Biochemist: The target is the BMC domain-containing protein from Bacillaceae.
Its sequence: MKKHTYALGMVETIGFPAMVAAADAAAKAADVMVTTYQKADSGIVTIYIIGDVASVKSAVDVGTDTAKIVGQHRHSHVIPRPDENVIQMLFPQLTEENEKPSSQEVQESSTQEKNNRDLNKKNLQELREIAHSLEHFPLSPDEIAKTKKEELIQVIVKFQTGKGGDK
The binder we start from, a 68-residue minibinder: SSYRERELERFERELEATIRHARRLMRRLKRQGYNPEFYEEVREGLKTTEMLLRIVRRMLREARRENN

Predicted structure:
């Protein structure tokens, strides 16, 4: 983890097409990490970009230009020295990854990685049977039939470990 | 081709471009390993976009048959 001098960029778009185009371009343009935290109402989607100030400014510029070409861009902003609480809220994995909880062996919770490995050993038919058996699974039977093995594994793991709900 | 066909063809091209962006972004996110929730968000949108593209292509085939 880089030490404590992050800048934070934001590119706010409407719709999935503009969002993925902006995120793709921003991540290619500079040495930054790109994420989202929560979907906004009305189809507004904000990507968040973190890295050093120069990289973030460059990524936001490119992402903004791309969003305007592809679709509807709403707003962009760079915070050169964001509050650490904001970073912790948006990128909690970065701030707590100085130690690996999975080195704890009794309590759990390499569970997500372990489940992924076990599921990779199963064939697609077995994975579909598992998905069909899960109550409130987010994919319909038609969608399960259309989902590739690797994607189905990811959905099963996410559902079993934390609920596929978006909140 | 008719106005309806041209509109559907435009939408088809937009969906195809979105799919290309999403796939490239997913490959980068997978290499980074930091953003599982964002990866899943993009993956879900990609699946929806791919399904919509299939529907649009079916509608194009039907529209072309009706106009011939």
């Amino acid at each position: 983890m880089k030490k404590h001098t992050y800048a934070l960029g934001m590119v706010e778009t409407i719709g999935f097409p503009a969002m993925v185009a902006a995120a793709d371009a921003a991540a290619k343009a500079a040495d930054v990490m790109v994420t989202t935290y929560q979907k906004a109402d009305s189809g507004i989607v904000t990507i968040y970009i973190i890295g050093d100030v120069a990289s973030v400014k460059s990524a936001v510029d490119v992402g903004t230009d791309t969003a305007k070409i592809v679709g509807q861009h709403r707003h962009s902003h760079v915070i050169p020295r964001p509050d650490e609480n904001v970073i912790q809220m948006l990128f909690p994995q970065l701030t707590e990854e100085n130690e690996k909880p999975s080195s704890q062996e009794v309590q759990e919770s390499s569970t997500q990685e372990k489940n992924n490995r076990d599921l990779n050993k199963k064939n697609l038919q077995e994975l579909r049977e598992i998905a069909h058996s899960l109550e409130h699974f987010p994919l319909s039977p038609d969608e399960i039939a259309k989902t590739k093995k690797e994607e189905l594994i990811q959905v099963i793991v996410k559902f079993q470990t934390g609920k596929g709900g978006d909140k | 081709s008719s106005y309806r066909e041209r509109e559907l063809e435009r939408f088809e091209r937009e969906l195809e471009a979105t799919i290309r962006h999403a796939r490239r972004l997913m490959r980068r996110l997978k290499r980074q390993g930091y953003n599982p929730e964002f990866y899943e968000e993009v993956r879900e949108g990609l699946k929806t976009t791919e399904m919509l593209l299939r529907i649009v292509r079916r509608m194009l085939r039907e529209a072309r048959r009706e106009n011939n």
Every effect discussed here is computed, read from predicted structures and how their binding interfaces score, not measured at the bench. First, two mutations on the binder's helix 1, made together: L25I and R28Q. Do they make this binder a weaker binder of the target?

Structural biologist: Yes, weaker, by prediction. In the starting design, binder Leu25 nestles against target Val20 and Ala23, and binder Arg28 lies along target Ala27. With both changed, the model no longer places the binder reliably, so the new contacts can't be read. Perhaps the loss of Arg28's positive charge matters, but the pair isn't separated. The starting design remains the best design so far.

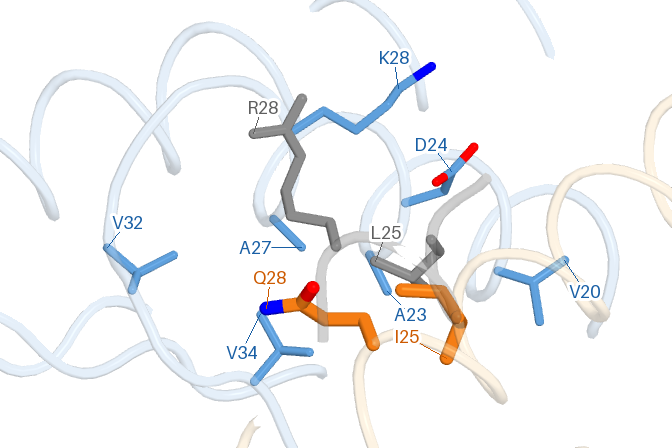
Binder mutations L25I and R28Q, old side chains in gray and new ones in orange, near target residues Val20, Ala23 and Ala27 in blue. Each close-up shows one of several predicted models, with close polar atoms joined by dashes; the text counts only contacts that most of the models share.

Biochemist: Rate R24K plus E41A: helps, hurts, or neutral?

Structural biologist: Hurts, the model predicts. Binder Arg24, on helix 1, forms a salt bridge with target Asp24. Binder Glu41, on helix 2, forms another with target Lys39. Lysine keeps the positive charge at 24, but alanine at 41 has no charge to offer Lys39, which may be part of the cost. The docking is again too uncertain to show what replaces either contact. Both mutations are dropped.

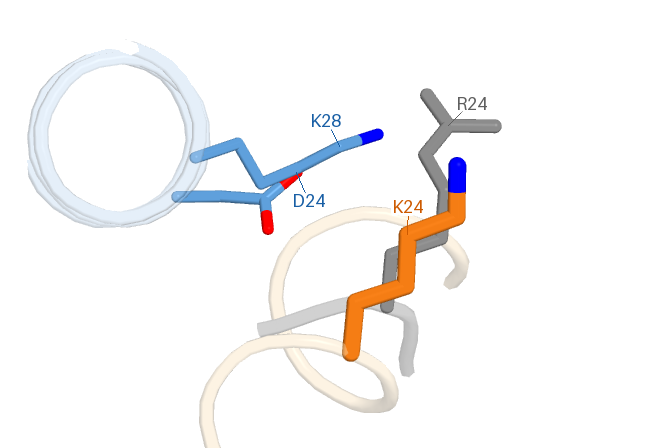
Binder mutation R24K near target residues Asp24 and Lys28.

Biochemist: Now helix 2 alone: how does R43H with G45T look for binding?

Structural biologist: Poor; predicted binding deteriorates by a large margin. Yet the starting contacts are thin. Binder Arg43 has no lasting contact with the target, and binder Gly45 only grazes target Phe16. Glycine has no side chain, so threonine adds bulk beside Phe16, and that may be what the interface can't absorb. It's a tentative reading, since no dependable pose emerges. The starting design still leads.

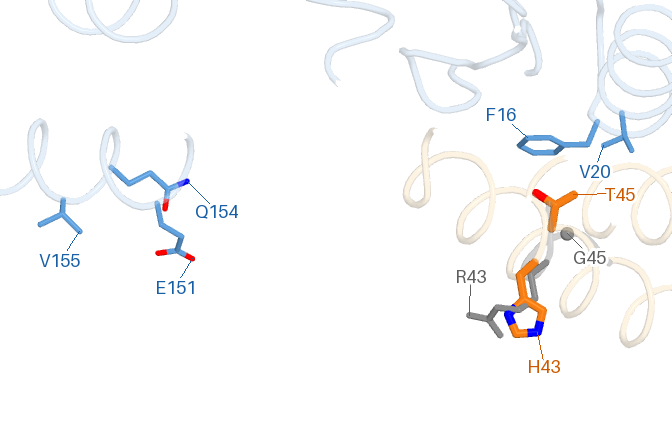
Binder mutations R43H and G45T near target residues Phe16 and Val20.

Biochemist: Could H21R, paired with L52D, cost the binder some of its grip on the target?

Structural biologist: No, the grip tightens, and the predicted gain is large. On helix 1, binder His21 touches target Val20 and Ala21 and hydrogen-bonds to target Asp24. Arg21 gives up Val20 but stays against Ala21 and Asp24. A full positive charge beside an acidic residue is a plausible reason for the gain. Residue 52, on helix 2, has no steady target contact before or after, so the contacts don't show what L52D contributes. Both mutations are carried forward in the new best design so far.

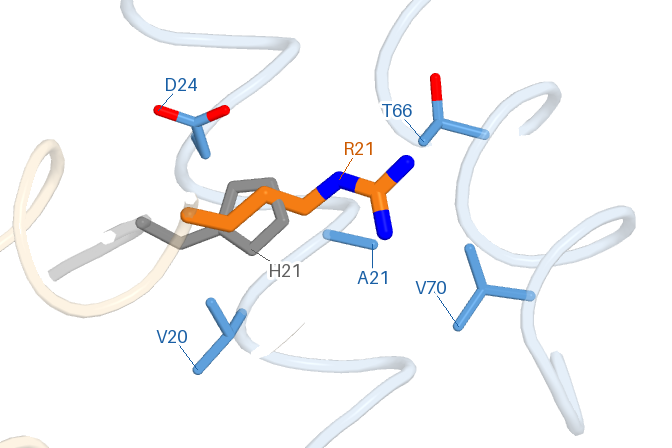
Binder mutation H21R near target residues Val20, Ala21 and Asp24.

Biochemist: For the R28L and T49L variant, which way does binding to the target change?

Structural biologist: Downward: binding is predicted to deteriorate, and strongly. Binder Arg28 starts out alongside target Ala27, with target Lys28 and Asp24 nearby. Binder Thr49, on helix 2, merely brushes target Phe16. Both become greasy leucines, and the model loses confidence in the docking. R28L removes a positive charge, as R28Q did, which may be part of the trouble, though T49L could share the blame. The design with Arg21 and Asp52 stays the best.

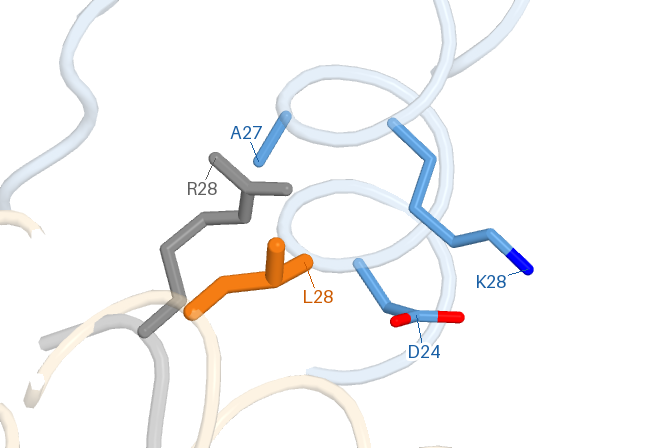
Binder mutation R28L near target residues Asp24, Ala27 and Lys28.

Biochemist: Claim: the variant with P36Y and F38H is a better binder than the best design so far. Agree or disagree?

Structural biologist: Disagree; it's predicted to bind worse. Binder Phe38, near the start of helix 2, covers target Met19, Val34, Thr35 and Thr36. His38 hydrogen-bonds to Thr35 and to the backbone of Thr36, but rests only against Thr36. The binder also shifts, with Arg21 reaching Val20 and Gln32 hydrogen-bonding to the backbone of Val34. A smaller, more polar ring probably covers the greasy part of this patch less well. Residue 36 makes no steady contact either way. Neither mutation is kept.

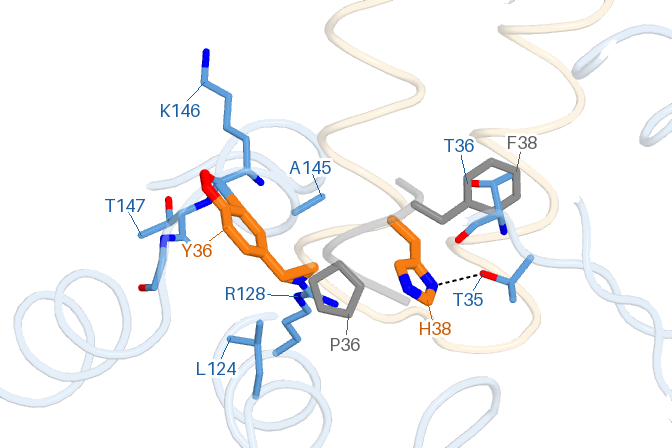
Binder mutations F38H and P36Y near target residues Thr35 and Thr36, with the old binder laid onto the new pose.

Biochemist: Back to position 21. Does R21F, with E37K, make this a weaker binder of the target?

Structural biologist: Yes, much weaker in the prediction. Phe21 actually touches more of the target than Arg21 does: Val20, Ala21, Asp24 and Val70. But it has no charge to set against Asp24, and the extra greasy contact apparently doesn't make up for that. Residue 37, on helix 2, has no lasting contact as glutamate or as lysine, so its share is unknown. Arg21 stays.

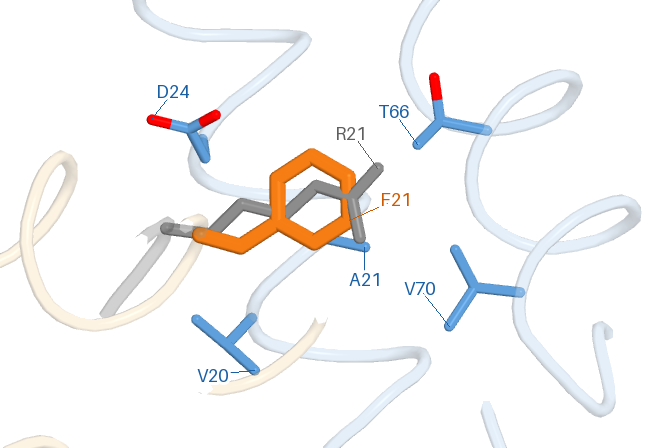
Binder mutation R21F near target residues Val20, Ala21, Asp24 and Val70.

Biochemist: Rate F38K with E41L: helps, hurts, or neutral?

Structural biologist: Hurts, according to the model. Lys38 hydrogen-bonds to the backbone of target Thr36 and lies against that residue, but the contacts Phe38 made with Met19, Val34 and Thr35 are gone. Leu41 swaps the salt bridge with target Lys39 for contact with target Gln38. The pose moves, Arg21 gains Val20, and the backbone of binder Gln32 hydrogen-bonds to target Gln93. Those gains don't rescue it. Losing the broad aromatic face at 38 is a likely factor, but E41L clouds the picture. The best design so far is unchanged.

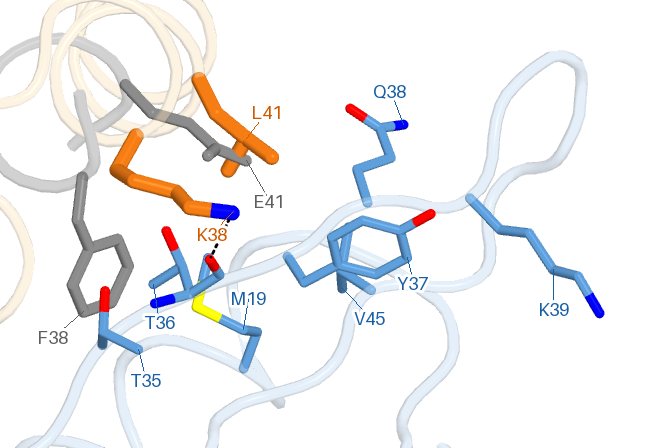
Binder mutations F38K and E41L near target residues Met19, Thr35, Thr36, Gln38 and Lys39.

Biochemist: Tyrosine is aromatic but has a polar end. How does R21Y, alongside P36E, look for binding?

Structural biologist: Poor; binding is expected to deteriorate. Tyr21 spreads over target Val20, Ala21, Asp24, Thr66 and Val70, well beyond Arg21's two contacts, and the binder shifts. As with phenylalanine, more contact comes without a positive charge for Asp24, which could explain the loss. Glu36, like Pro36, has no steady target contact. Arg21 and Pro36 both stay.

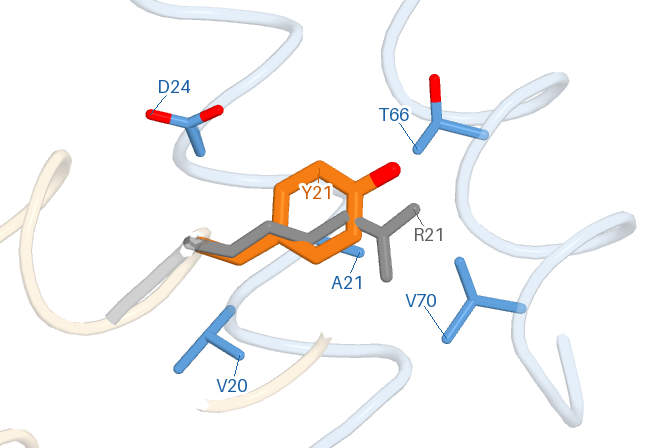
Binder mutation R21Y near target residues Val20, Ala21, Asp24, Thr66 and Val70, with the old binder laid onto the new pose.

Biochemist: Could R21E, together with R28K, cost the binder some of its grip on the target?

Structural biologist: Yes, the grip is predicted to loosen a great deal. Glu21 touches the same two target residues as Arg21, Ala21 and Asp24, so the contact list hardly changes. The charge does: glutamate puts a negative group beside acidic Asp24, where repulsion is the natural suspect. Lys28 keeps both the positive charge and the contact with target Ala27. Neither mutation is carried forward.

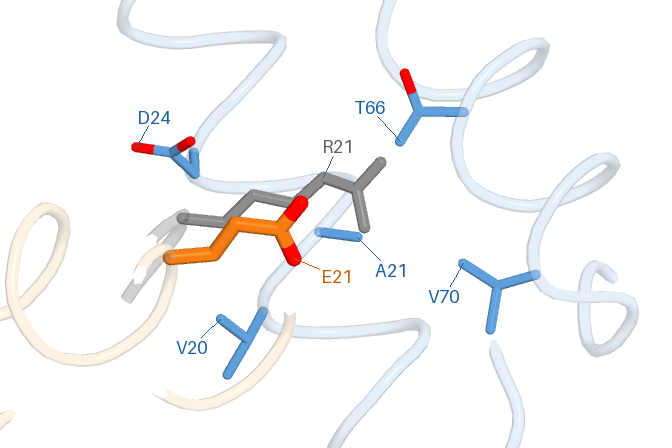
Binder mutation R21E near target residues Ala21 and Asp24.

Biochemist: R21Y again, this time with T49M. Which direction does binding go?

Structural biologist: Downward: the model has binding deteriorating sharply. Tyr21 makes the same five contacts as it does beside P36E. Met49 now settles against target Phe16, which Thr49 only grazed, and binder Val42 picks up Val20 as the pose shifts. So there is more greasy contact and a worse prediction. The missing charge at 21 fits both tyrosine designs, though T49M may add its own harm. Arg21 and Thr49 remain.

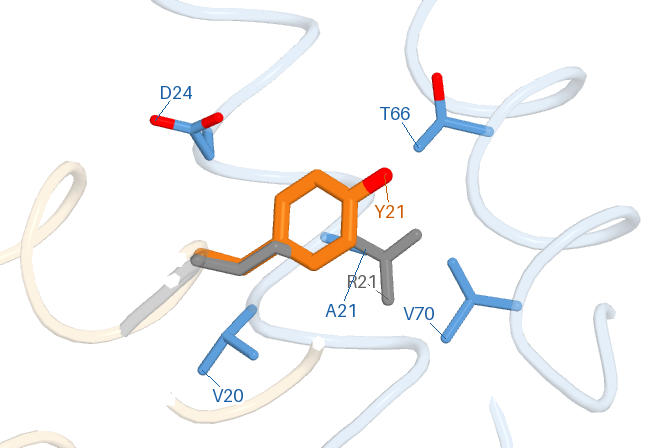
Binder mutation R21Y near target residues Val20, Ala21, Asp24, Thr66 and Val70, with the old binder laid onto the new pose.

Biochemist: Claim: T18V plus R24H gives a better binder than the best design so far. Agree or disagree?

Structural biologist: Disagree; the prediction is that it binds worse. On helix 1, Val18 keeps Thr18's contacts with target Phe16 and Pro17. At 24, the salt bridge with target Asp24 gives way to a hydrogen bond, and His24 lies against target Lys28. Histidine is usually a weaker positive partner than arginine, so the change at 24 is a reasonable suspect, but the two mutations aren't separated. Thr18 and Arg24 stay.

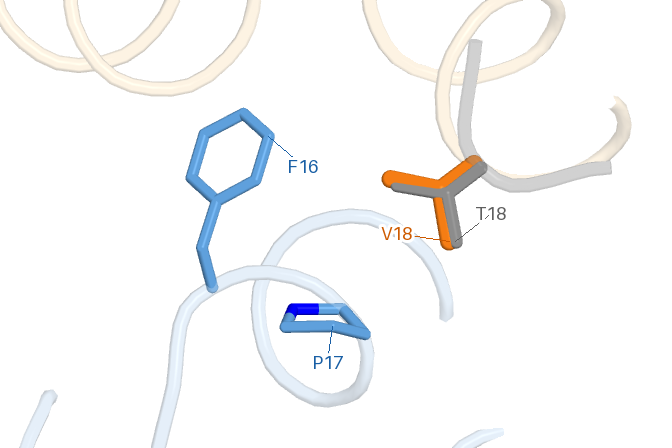
Binder mutation T18V near target residues Phe16 and Pro17.

Biochemist: Does Q32E, with L46A, make this binder a weaker binder of the target?

Structural biologist: No, predicted binding is about unchanged. Binder Gln32, at the end of helix 1, only skims target Val32, Met33 and Val34, and Glu32 has no steady contact. On helix 2, residue 46 grazes target Phe16 as leucine and as alanine. Probably neither side chain contributes much in this pose, so there is little to lose. With no gain, the best design so far stands.

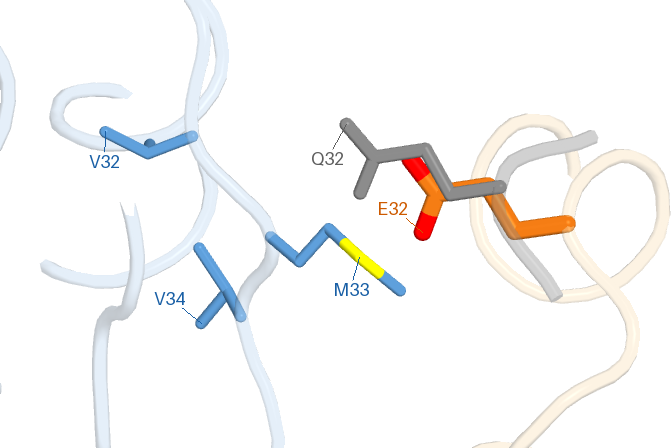
Binder mutation Q32E near target residues Val32, Met33 and Val34.

Biochemist: Rate R24H with G45I: helps, hurts, or neutral?

Structural biologist: Hurts, and badly, in the prediction. The docking is unreliable this time, so I can't say what His24 or Ile45 touches. Arg24's salt bridge with target Asp24 is at risk, and isoleucine brings bulk to the glycine position next to target Phe16, as threonine did. Either could be responsible. Both mutations are discarded.

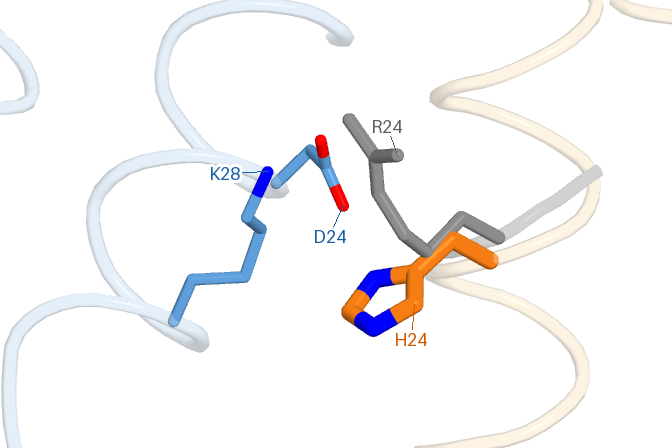
Binder mutation R24H near target residues Asp24 and Lys28.

Biochemist: How does T18Y, paired with R28K, look for binding?

Structural biologist: Poor; binding is predicted to deteriorate markedly. Tyr18 holds target Phe16 and Pro17 and adds Val20. Lys28 keeps Ala27 and gains a hydrogen bond to the backbone of target Val32. Elsewhere, Gln32 hydrogen-bonds to the backbone of Val34, Tyr34 meets Pro92 and Glu41 meets Phe16. However, the pose shifts and binder Ala22 loses Phe16. Tyrosine may simply be too large for this spot. The best design so far keeps Thr18 and Arg28.

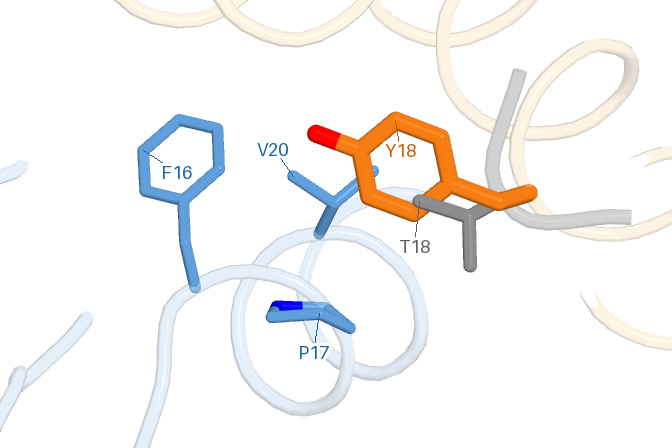
Binder mutation T18Y near target residues Phe16, Pro17 and Val20.

Biochemist: R28K once more, now with Y34I in the loop between the helices. Could that cost the binder some of its grip?

Structural biologist: No, the grip is predicted to tighten. Tyr34 has no steady target contact, whereas Ile34 sits against target Met33, Phe91 and Gln93, and its backbone hydrogen-bonds to Gln93. Lys28 keeps Ala27 and adds a hydrogen bond to the backbone of Val32, while Gln32 gains one to the backbone of Val34. A greasy side chain suits Met33 and Phe91, a likely part of the gain, though the pair shares the credit. Lys28 and Ile34 join Arg21 and Asp52 in the new best design so far.

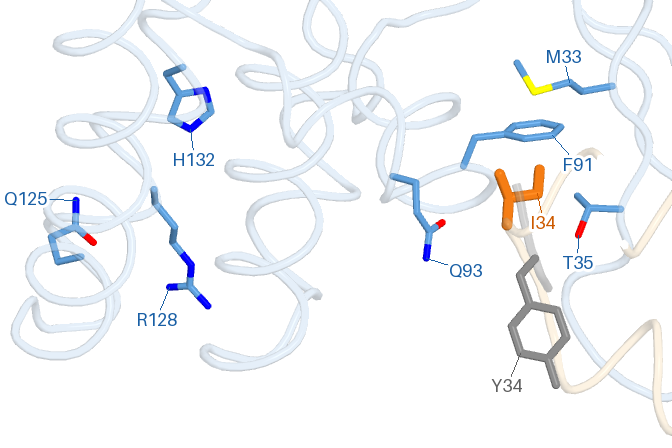
Binder mutation Y34I near target residues Met33, Phe91 and Gln93.

Biochemist: For G45M with T48V, indicate the direction of any change in binding.

Structural biologist: Downward: a large deterioration is predicted. Met45 rests firmly against target Phe16, where Gly45 only grazed it. Residue 48 touches nothing steadily before or after. Meanwhile, the backbone hydrogen bond from binder Ile34 to target Gln93 disappears. Bulk at 45 may disturb the fit of the whole binder, which would explain a loss despite the added contact. Gly45 and Thr48 stay.

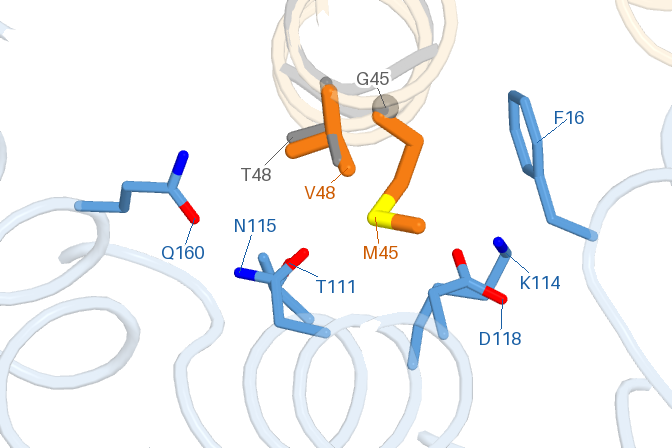
Binder mutations G45M and T48V near target residue Phe16, with the old binder laid onto the new pose.

Biochemist: Claim: Q32E plus G45F is a better binder than the best design so far. Agree or disagree?

Structural biologist: Disagree; it's predicted to bind worse. Phe45 covers target Phe16, Pro17 and Val20, and Glu41 also reaches Phe16. In exchange, Thr18 loses Phe16 and Pro17, and Ala22 loses Phe16. The large ring seems to take over surface that helix 1 was using. Glu32 keeps the hydrogen bond to the backbone of target Val34 and the contact with Met33, but no longer rests against Val34. Gln32 and Gly45 are retained.

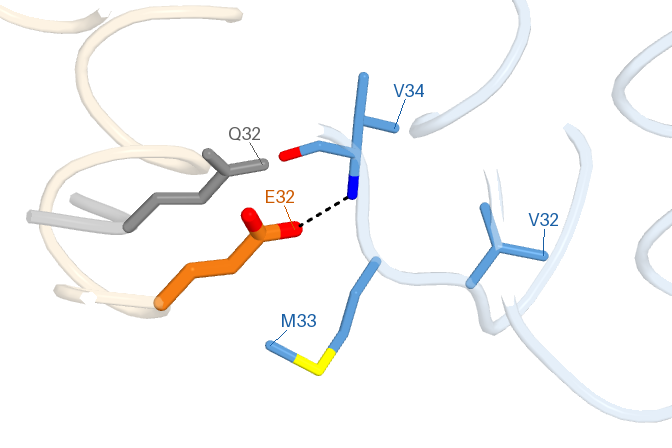
Binder mutation Q32E near target residues Met33 and Val34.

Biochemist: Does N35Y, with V42L, make this a weaker binder of the target?

Structural biologist: Yes, weaker, the model predicts. In the loop, binder Asn35 hydrogen-bonds to target Thr35 and to the backbone of Thr36. Tyr35 loses both bonds and lies against Thr35 and Pro92 instead. Leu42 keeps Val42's contact with Phe16. Lys28 and Gln32 also lose their hydrogen bonds to the target backbone, and Gln32 loses Met33. A small polar side chain probably suits this spot better than a bulky ring, though V42L may contribute. Asn35 and Val42 stay.

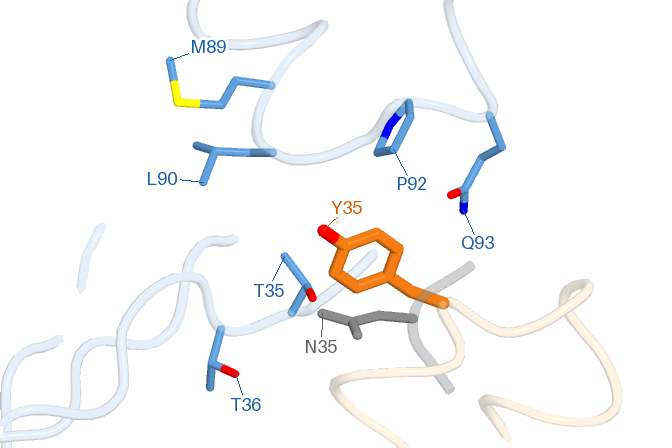
Binder mutation N35Y near target residues Thr35, Thr36 and Pro92.

Biochemist: So which design finishes as the overall best?

Structural biologist: The one carrying H21R, L52D, R28K and Y34I, predicted to bind far better than the starting design.
Its sequence: SSYRERELERFERELEATIRRARRLMRKLKRQGINPEFYEEVREGLKTTEMDLRIVRRMLREARRENN

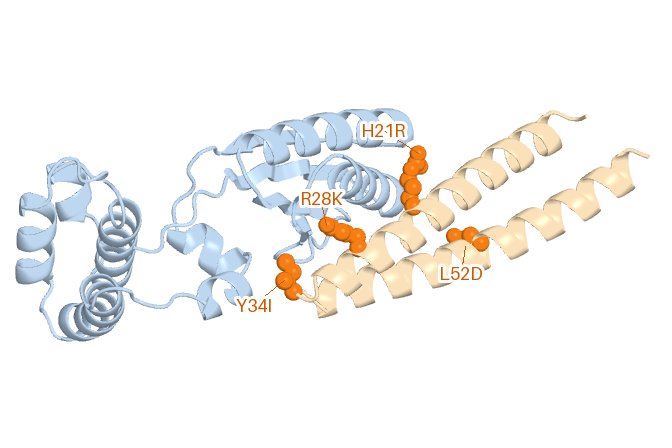
The whole final complex, target in pale blue and binder in pale orange, with the side chains that differ from the starting design shown as orange spheres.

Biochemist: What does this target want from a binder?

Structural biologist: On helix 1, the predictions favor positive charge near target Asp24. Arginine does best at 21, where phenylalanine, tyrosine and glutamate all fare worse, even with equal or greater contact. Keep arginine at 24 too; histidine and lysine appear only in losing pairs. At 28, lysine belongs to the improved design, while glutamine and leucine sit in weaker ones. Leu25 and Thr18 are best left alone, with tyrosine at 18 looking especially risky.

In the loop, the predictions favor a greasy isoleucine at 34, against Met33 and Phe91, and a small polar asparagine at 35. Gln32 can hydrogen-bond to the target backbone, but glutamate there is neutral in one pair and part of a loss in another.

On helix 2, phenylalanine at 38 should cover Met19, Val34, Thr35 and Thr36; histidine and lysine cover less. Keep glycine at 45, because threonine, isoleucine, methionine and phenylalanine all accompany losses. Most mutations came in pairs, so these are leanings rather than proofs. The broadest lesson is that extra contact alone doesn't predict better binding here: charge and fit seem to matter more.